An antibody Fv against a RidA family protein

The surface this antibody covers, on a RidA family protein from Epibacterium ulvae, consists of a strand, a neighboring helix and nearby loops. Every structure and binding effect here is computed rather than measured.

Target: MKISRQQIVAYVSVRFSGGSSGEQTEAVLQIMKQALEGAGSSMEKVVKVTIYVTDAAHFGPVNEVYERYLSALYPVRSLIAVDAWPLPFDVEIDCIAEV

Starting design: VH: QVQLVQSGAEVKKPGSSVKVSCKASGGNFGVNIFGWVRQAPGQGLEWVGSVIPVLDYTNYARKFQGRVTITADKSSNIAYMELTSLRFEDTAVYYCARDLNDGRHIKIDVNKIVMAVWGQGTTVTVSS VL: QSALTQPPSASGSPGQSVTISCTGTYNNIGGHNYVSWYQQHAGKVPKLMIFEVSKRPSGVPDRFSGSKSGNTASLTVSGLQAEDEADYYCSSFDSSINEQVFGGGTKLTVL

The predicted pose of the binder on its target:
Amino acid sequence: MKISRQQIVAYVSVRFSGGSSGEQTEAVLQIMKQALEGAGSSMEKVVKVTIYVTDAAHFGPVNEVYERYLSALYPVRSLIAVDAWPLPFDVEIDCIAEV
Amino acid sequence: QVQLVQSGAEVKKPGSSVKVSCKASGGNFGVNIFGWVRQAPGQGLEWVGSVIPVLDYTNYARKFQGRVTITADKSSNIAYMELTSLRFEDTAVYYCARDLNDGRHIKIDVNKIVMAVWGQGTTVTVSS
Amino acid sequence: QSALTQPPSASGSPGQSVTISCTGTYNNIGGHNYVSWYQQHAGKVPKLMIFEVSKRPSGVPDRFSGSKSGNTASLTVSGLQAEDEADYYCSSFDSSINEQVFGGGTKLTVL
């Protein structure tokens, strides 16, 4: 009998500037998916997601896109509104995944 | 080790076009940012543009807008830069470059283009 | 012409320290930490020496250091050696035009 658990094998942090907050979220999640797969993980192995937005008005559009990628997988999720960033993006998504 | 190998030297006439290839080995091709930088004889480095392969997202320096097309083929791990309507002043060495993405902590920021790995360069000579 | 201004030349004797400046604006240096420095020996491809203002990639000796103050980034080469004779370029992201920009380059001569 072997009992082992690999809790965290990849931390991926992605932001992308360009387009609406929904379009930025689409780009971020596509990049995150490919980064996880390249690290030997997958979207299905994501255990925690943190979403940062520059304005609470982005929560709706961001959530609509997010649900297409992750809603059935039920990772722990935090949504955080931050003040302003000095760079031209509205959303950043971080995740922690198992292998 | 991660390497970028570019296509060979080209001699072109004014008004023609050139397509330079950049084959990447190692790394995660789709999420790397590939940059193109040129250097005319005796001159400094000049940014041409970039691509993020997974998004097919490109950003071109305004100087080249309308004459440059940067593409990436994820199935072969090759990035391309095509420059059209060549002029004598386009004579330069054209480099591809990308970031080095080797950690367990993967941070991707399209505004932070860090050219960590460089191809050997492709000399393009425009002469009549 | 160049969005980032570097002195065209710098020099020092072996063992000394030399600092190369790179002056820009809030939009390309002061407001973020995306400054990089590249070394290019004559006839060779560029090599990344510093990224994110002050970080060294693996394999770059610690006598190369980077910093910034306000809108000016600096590369310092301490314990100068003959092989440090090269061209040095700063580079950064310029948020006002959404482009990567380079300095004009500094030729470092070791006397």

Numbering is sequential along each chain. Binder residues are marked heavy or light, and all others are the target's. CDR-H3 pairs backbone to backbone with the strand at Tyr11, Ser13 and Arg15. CDR-H1 and CDR-H2 cover the helix around Ile31, and the light chain meets Leu87. Each candidate is built from, and compared with, the best design so far.

1. We begin with heavy Tyr57→Phe, where the CDR-H2 tyrosine rests against Phe16. The replacement is predicted to be harmless, with no clear gain, and the starting design stays. Phenylalanine keeps the contact, suggesting that the hydroxyl contributes little.

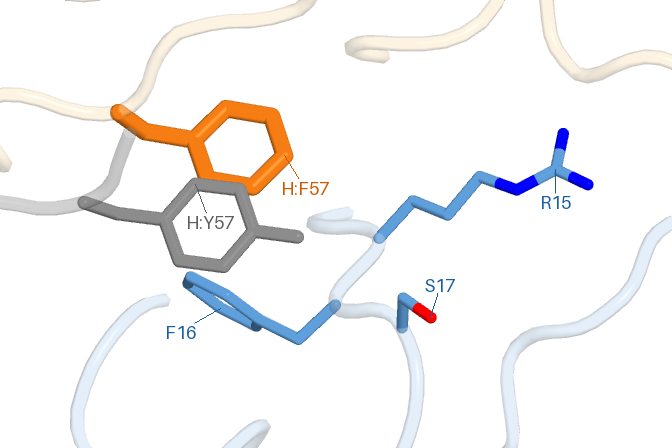
Heavy Tyr57→Phe near Phe16, with the old side chain gray, the new one orange and target residues blue. Each close-up shows one of several predicted models, with close polar atoms joined by dashes; only those that persist from model to model count as bonds in the text.

2. Next come heavy Asn28→Met and heavy Arg104→Tyr. The asparagine hydrogen-bonds to the Gln34 backbone, and the arginine's backbone pairs with Tyr11. This candidate is expected to be a weaker binder. Methionine meets Ala35 and Gly38, and tyrosine meets Ile8, Ala39 and Val99, but the hydrogen bonds disappear. Nonpolar contact apparently fails to repay that loss.

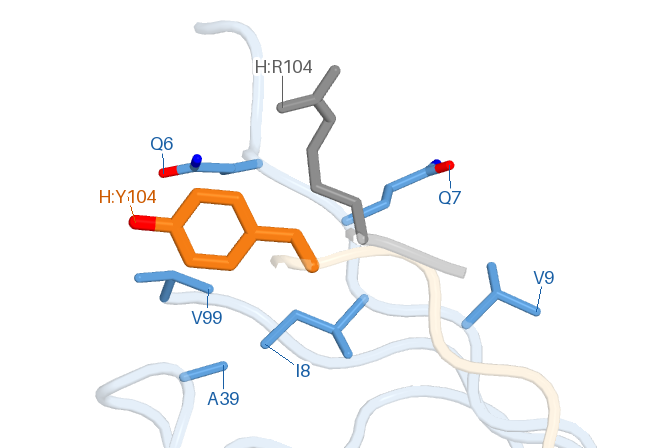
Heavy Arg104→Tyr near Ile8, Ala39 and Val99.

3. Light Tyr34→Leu alters a contact with Leu87, while light Ser54→Asn alters a residue without a steady partner. The prediction is essentially unchanged, and neither is kept. Leucine only grazes Leu87 and asparagine stays free, so this ring seems dispensable.

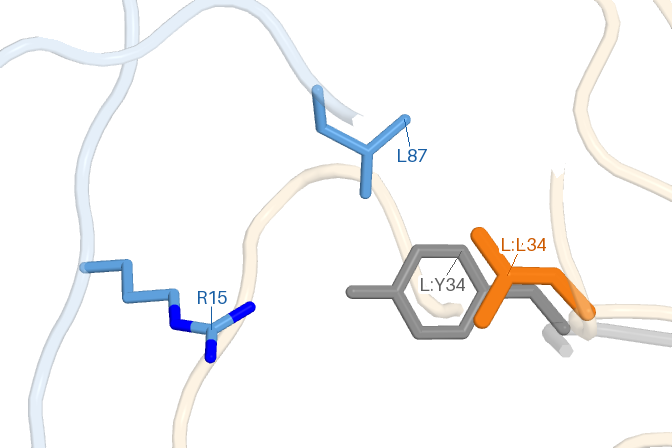
Light Tyr34→Leu near Arg15 and Leu87.

4. Heavy Ile106→Lys changes a residue that pairs with Tyr11 and Ser13 and lies against Val12 and Ala35. It is computed to be strongly unfavorable. No reliable binding mode emerges, plausibly because a long, charged side chain suits this nonpolar spot poorly.

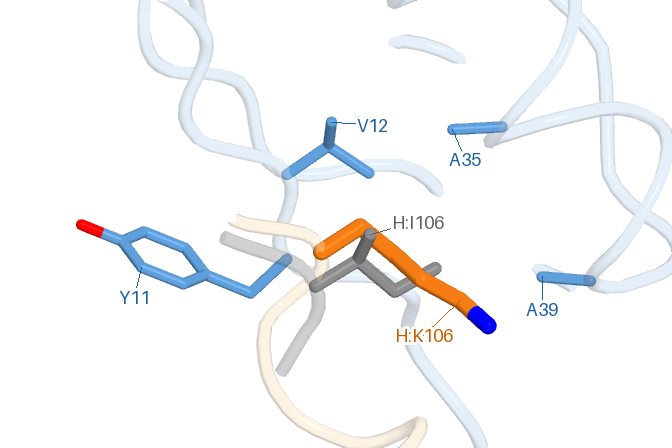
Heavy Ile106→Lys near Val12 and Ala35.

5. Now take heavy Tyr57→Met, beside Phe16, with heavy Ile108→Gln. The isoleucine pairs with Ser13 and Arg15 and touches Val14 and Ile31. The candidate comes out behind in the prediction, and its placement is uncertain. A polar amide may be unwelcome among those hydrocarbons, though the lost ring could also matter.

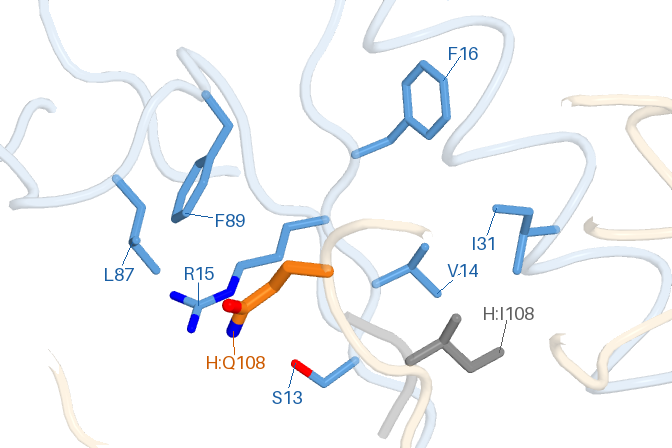
Heavy Ile108→Gln near Val14 and Ile31, with the variant laid onto the earlier design's pose.

6. Heavy Asn28→Arg replaces the Gln34 partner, and heavy Ile106→Phe the residue against Val12 and Ala35. The calculation heavily disfavors the pair and finds no dependable pose. The ring may be too bulky between strand and helix, but its effect cannot be separated from the arginine's.

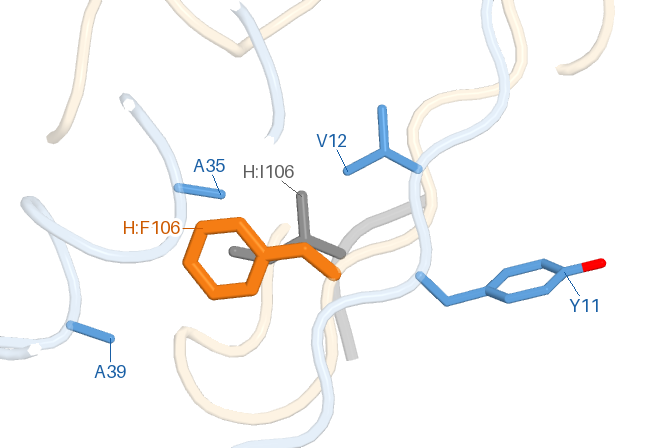
Heavy Ile106→Phe near Val12 and Ala35.

7. Heavy Val54→Gln changes a contact with Ile31 and Gln34, and heavy Tyr57→Ser one with Phe16. Together they are predicted to be harmful. Glutamine keeps the helix contacts, but serine falls short of Phe16, and heavy Arg104 loses its pairing with Tyr11. Reduced nonpolar cover is a possible cause.

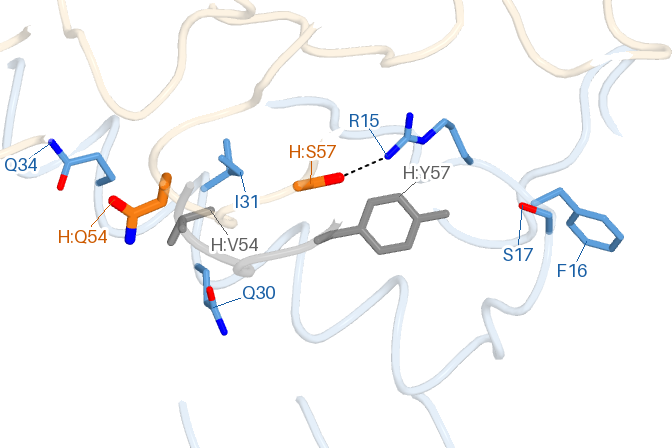
Heavy Val54→Gln and heavy Tyr57→Ser near Phe16, Ile31 and Gln34.

8. Consider heavy Asn111→Arg, at a hydrogen bond to Ser17, with light Asn33→Asp, which has no steady contact. This candidate is expected to be a stronger binder and becomes the best design so far, with both replacements carried forward. Arginine retains the bond and reaches Leu87, Pro88 and Phe89, while aspartate remains unengaged. The longer reach may explain the gain, though neither is tested alone.

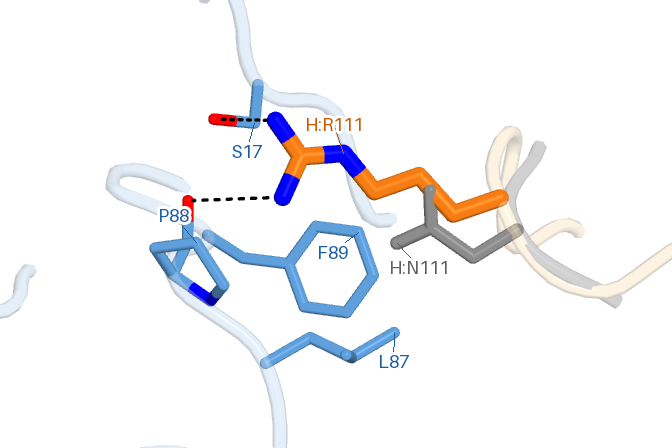
Heavy Asn111→Arg near Ser17, Leu87, Pro88 and Phe89.

9. Heavy Ile106→Leu and heavy Ile108→Pro both alter strand-pairing residues, whose side chains touch Ala35, and Val14 and Ile31, respectively. The candidate falls far behind in the prediction, without a trustworthy pose. Proline lacks the backbone NH used in strand pairing, a likely problem, and leucine's different branching may add to it.

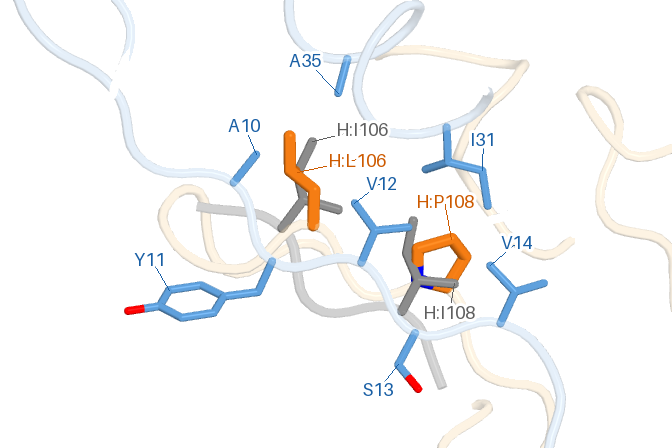
Heavy Ile106→Leu and heavy Ile108→Pro near Val12, Val14, Ile31 and Ala35.

10. Heavy Asp102→Glu lengthens a CDR-H3 residue with no steady target contact. It is computed to be favorable and joins the best design so far. Glutamate has no steady partner either. Elsewhere, heavy Asn28 gains a hydrogen bond to the Ala35 backbone while other contacts fade, so the contacts offer no clear explanation.

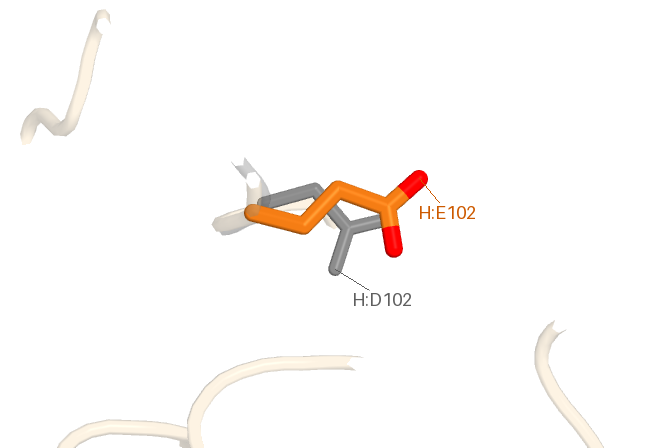
Heavy Asp102→Glu, with no target residue close enough to draw.

11. In heavy Arg104→Ile, the outgoing arginine pairs with Tyr11 and by now lies along Ile8, Ala10 and Val99. A much weaker binder is expected. Isoleucine keeps the pairing and touches Ile8, Val9 and Ala10, but misses Val99, while heavy Arg111 and light His32 lose Leu87. Arginine's length or charge may help seat the loop.

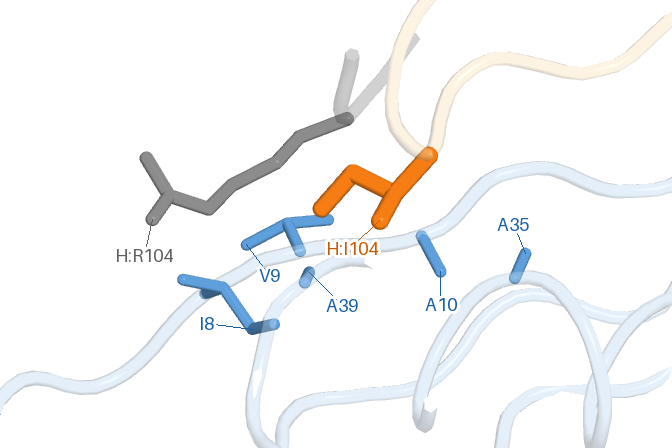
Heavy Arg104→Ile near Ile8, Val9 and Ala10, with the old binder laid onto the new pose.

12. Heavy Gly103→Leu, where glycine skims Ala39, comes with heavy Ile108→Ala, at the strand pairing and Ile31 contact. The combination is predicted to be very harmful. Leucine merely brushes Ala35 and Ala39, while alanine loses Ile31 and the Ser13 pairing. Alanine is probably too small, though losing glycine's flexibility may contribute.

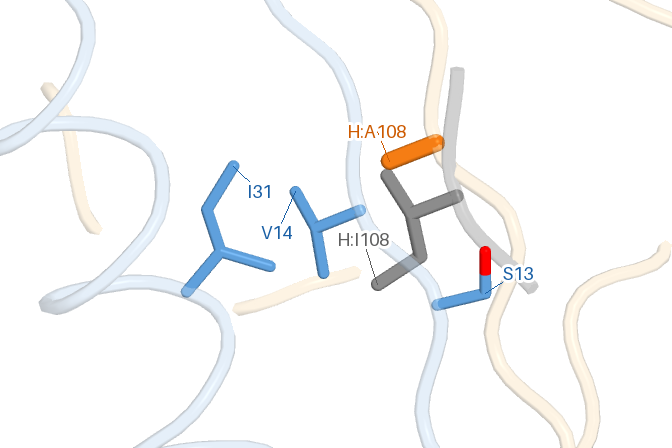
Heavy Ile108→Ala near Ser13, Val14 and Ile31.

13. Heavy Val31→Leu enlarges a CDR-H1 residue nestled against Ile31, Gln34 and Ala35. The calculation strongly disfavors it and cannot place the antibody with confidence. Both side chains are nonpolar, so a tight fit against the helix is the likely issue.

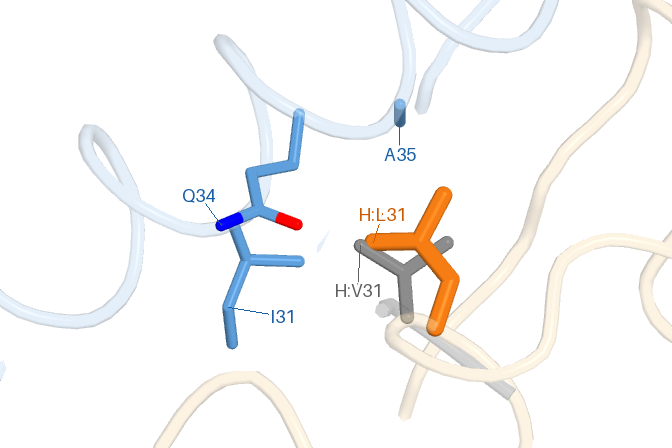
Heavy Val31→Leu near Ile31, Gln34 and Ala35.

14. Heavy Leu55→Phe changes a contact with Ala27, Gln30 and Ile31, and heavy Tyr57→His one with Phe16. The pair is computed to be highly unfavorable. Both rings touch Phe16, but phenylalanine gives up Ile31, and some Leu87 contacts vanish. Leucine may fit the helix better, or histidine may be too polar.

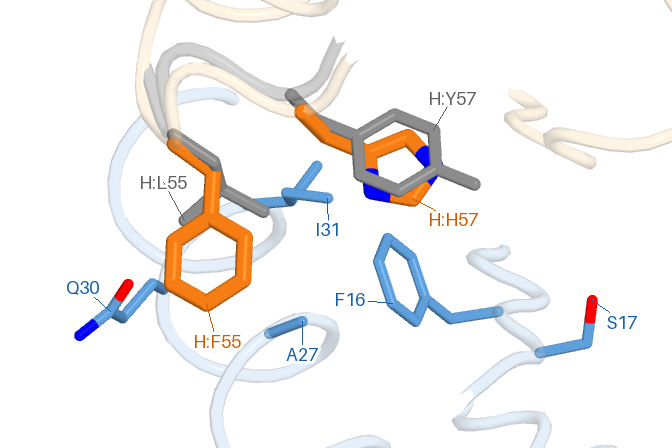
Heavy Leu55→Phe and heavy Tyr57→His near Phe16, Ala27, Gln30 and Ile31.

15. Heavy His105→Lys replaces a ring against Tyr11, and heavy Ile108→Tyr the strand-pairing residue beside Ile31. This candidate comes out behind in the prediction. Lysine still touches Tyr11, and tyrosine keeps its predecessor's contacts and adds Val14. The cost might lie in losing histidine's ring or burying a hydroxyl, but the contacts do not settle it.

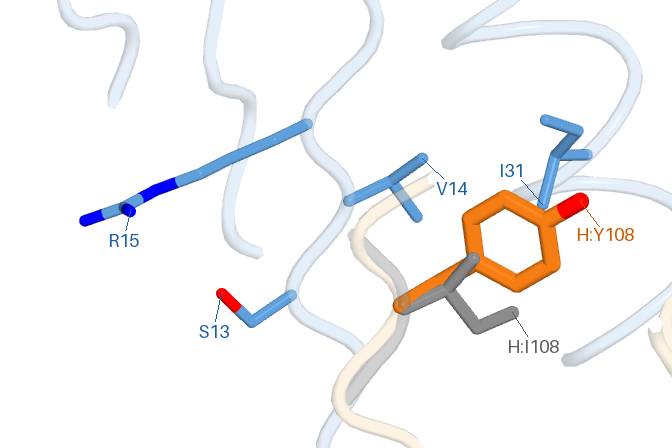
Heavy Ile108→Tyr near Val14 and Ile31.

16. Heavy Ile106→Val shortens the residue against Ala35, while heavy Arg111→Ile replaces one that touches Leu87 and hydrogen-bonds to Ser17 and the Pro88 backbone. The candidate is expected to be a far weaker binder. Valine keeps the strand pairing but loses Ala35, and isoleucine meets Leu87 and Phe89 without those hydrogen bonds. Either loss could be responsible.

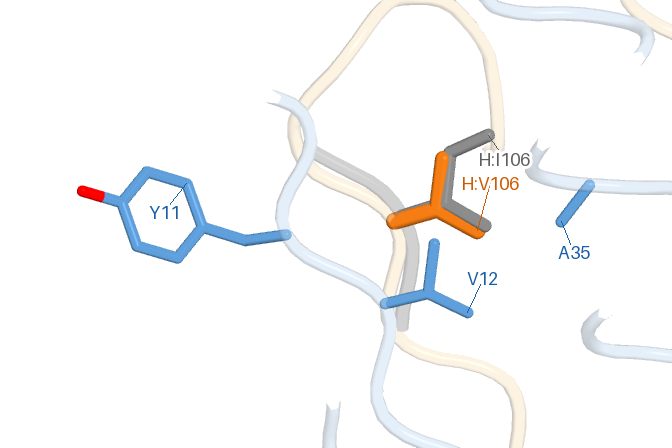
Heavy Ile106→Val near Tyr11, Val12 and Ala35.

17. Heavy Ile108→Phe changes the strand-pairing residue beside Ile31, and heavy Val110→Ser a contact with Phe16. The calculation favors this candidate, and both replacements enter the best design so far. Phenylalanine preserves the pairing and touches Val14 and Ile31. Serine keeps Phe16, pairs with Arg15 and hydrogen-bonds to the Ser17 backbone, while heavy Ile52 now meets Phe16. Fuller packing and extended pairing may share the credit.

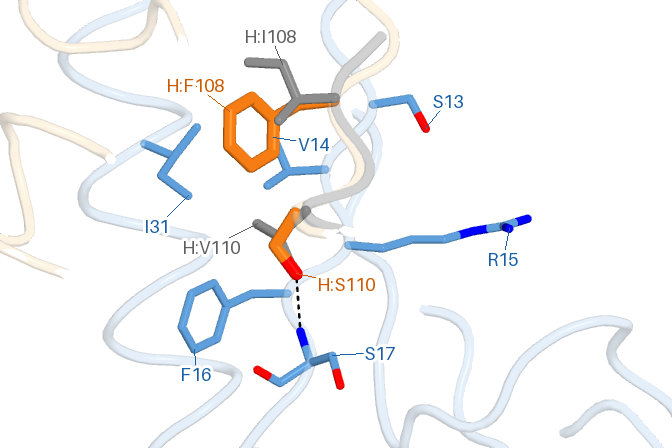
Heavy Ile108→Phe and heavy Val110→Ser near Val14, Arg15, Phe16, Ser17 and Ile31.

That candidate is the overall best, predicted with a confident interface to be a much stronger binder than the start. It carries heavy Asp102→Glu, Ile108→Phe, Val110→Ser and Asn111→Arg, plus light Asn33→Asp.

Final design: VH: QVQLVQSGAEVKKPGSSVKVSCKASGGNFGVNIFGWVRQAPGQGLEWVGSVIPVLDYTNYARKFQGRVTITADKSSNIAYMELTSLRFEDTAVYYCARDLNEGRHIKFDSRKIVMAVWGQGTTVTVSS VL: QSALTQPPSASGSPGQSVTISCTGTYNNIGGHDYVSWYQQHAGKVPKLMIFEVSKRPSGVPDRFSGSKSGNTASLTVSGLQAEDEADYYCSSFDSSINEQVFGGGTKLTVL

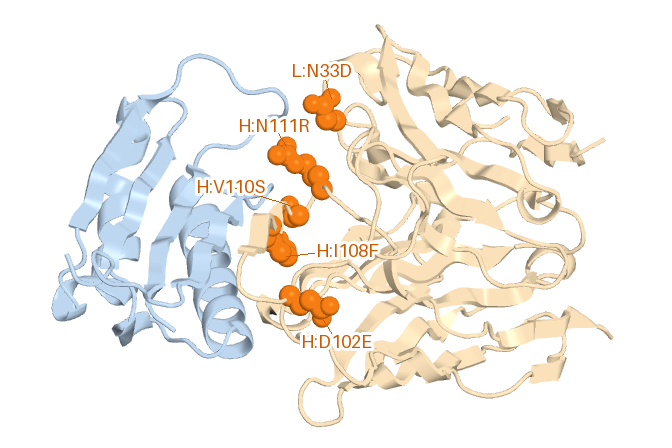
The final complex, target pale blue and binder pale orange, with side chains that differ from the start as orange spheres.

So what does this target want? The predictions favor a CDR-H3 that pairs with the strand from Tyr11 to Arg15, with isoleucine at heavy 106 and a large nonpolar residue at heavy 108, where phenylalanine does well alongside serine at heavy 110. They favor arginine at heavy 104, and at heavy 111 to bridge Ser17 and the Leu87 loop. Heavy Asp109 retains its salt bridge to Arg15, though it is never varied. Against the helix they favor compact nonpolar residues, heavy Val31, Val54 and Leu55, with tyrosine or phenylalanine at heavy 57 beside Phe16.

The clearest things to avoid, each computed alone, are leucine at heavy 31, isoleucine at heavy 104 and lysine at heavy 106. Paired replacements also caution against resizing heavy 106, or placing proline, a tiny side chain or a polar group at heavy 108.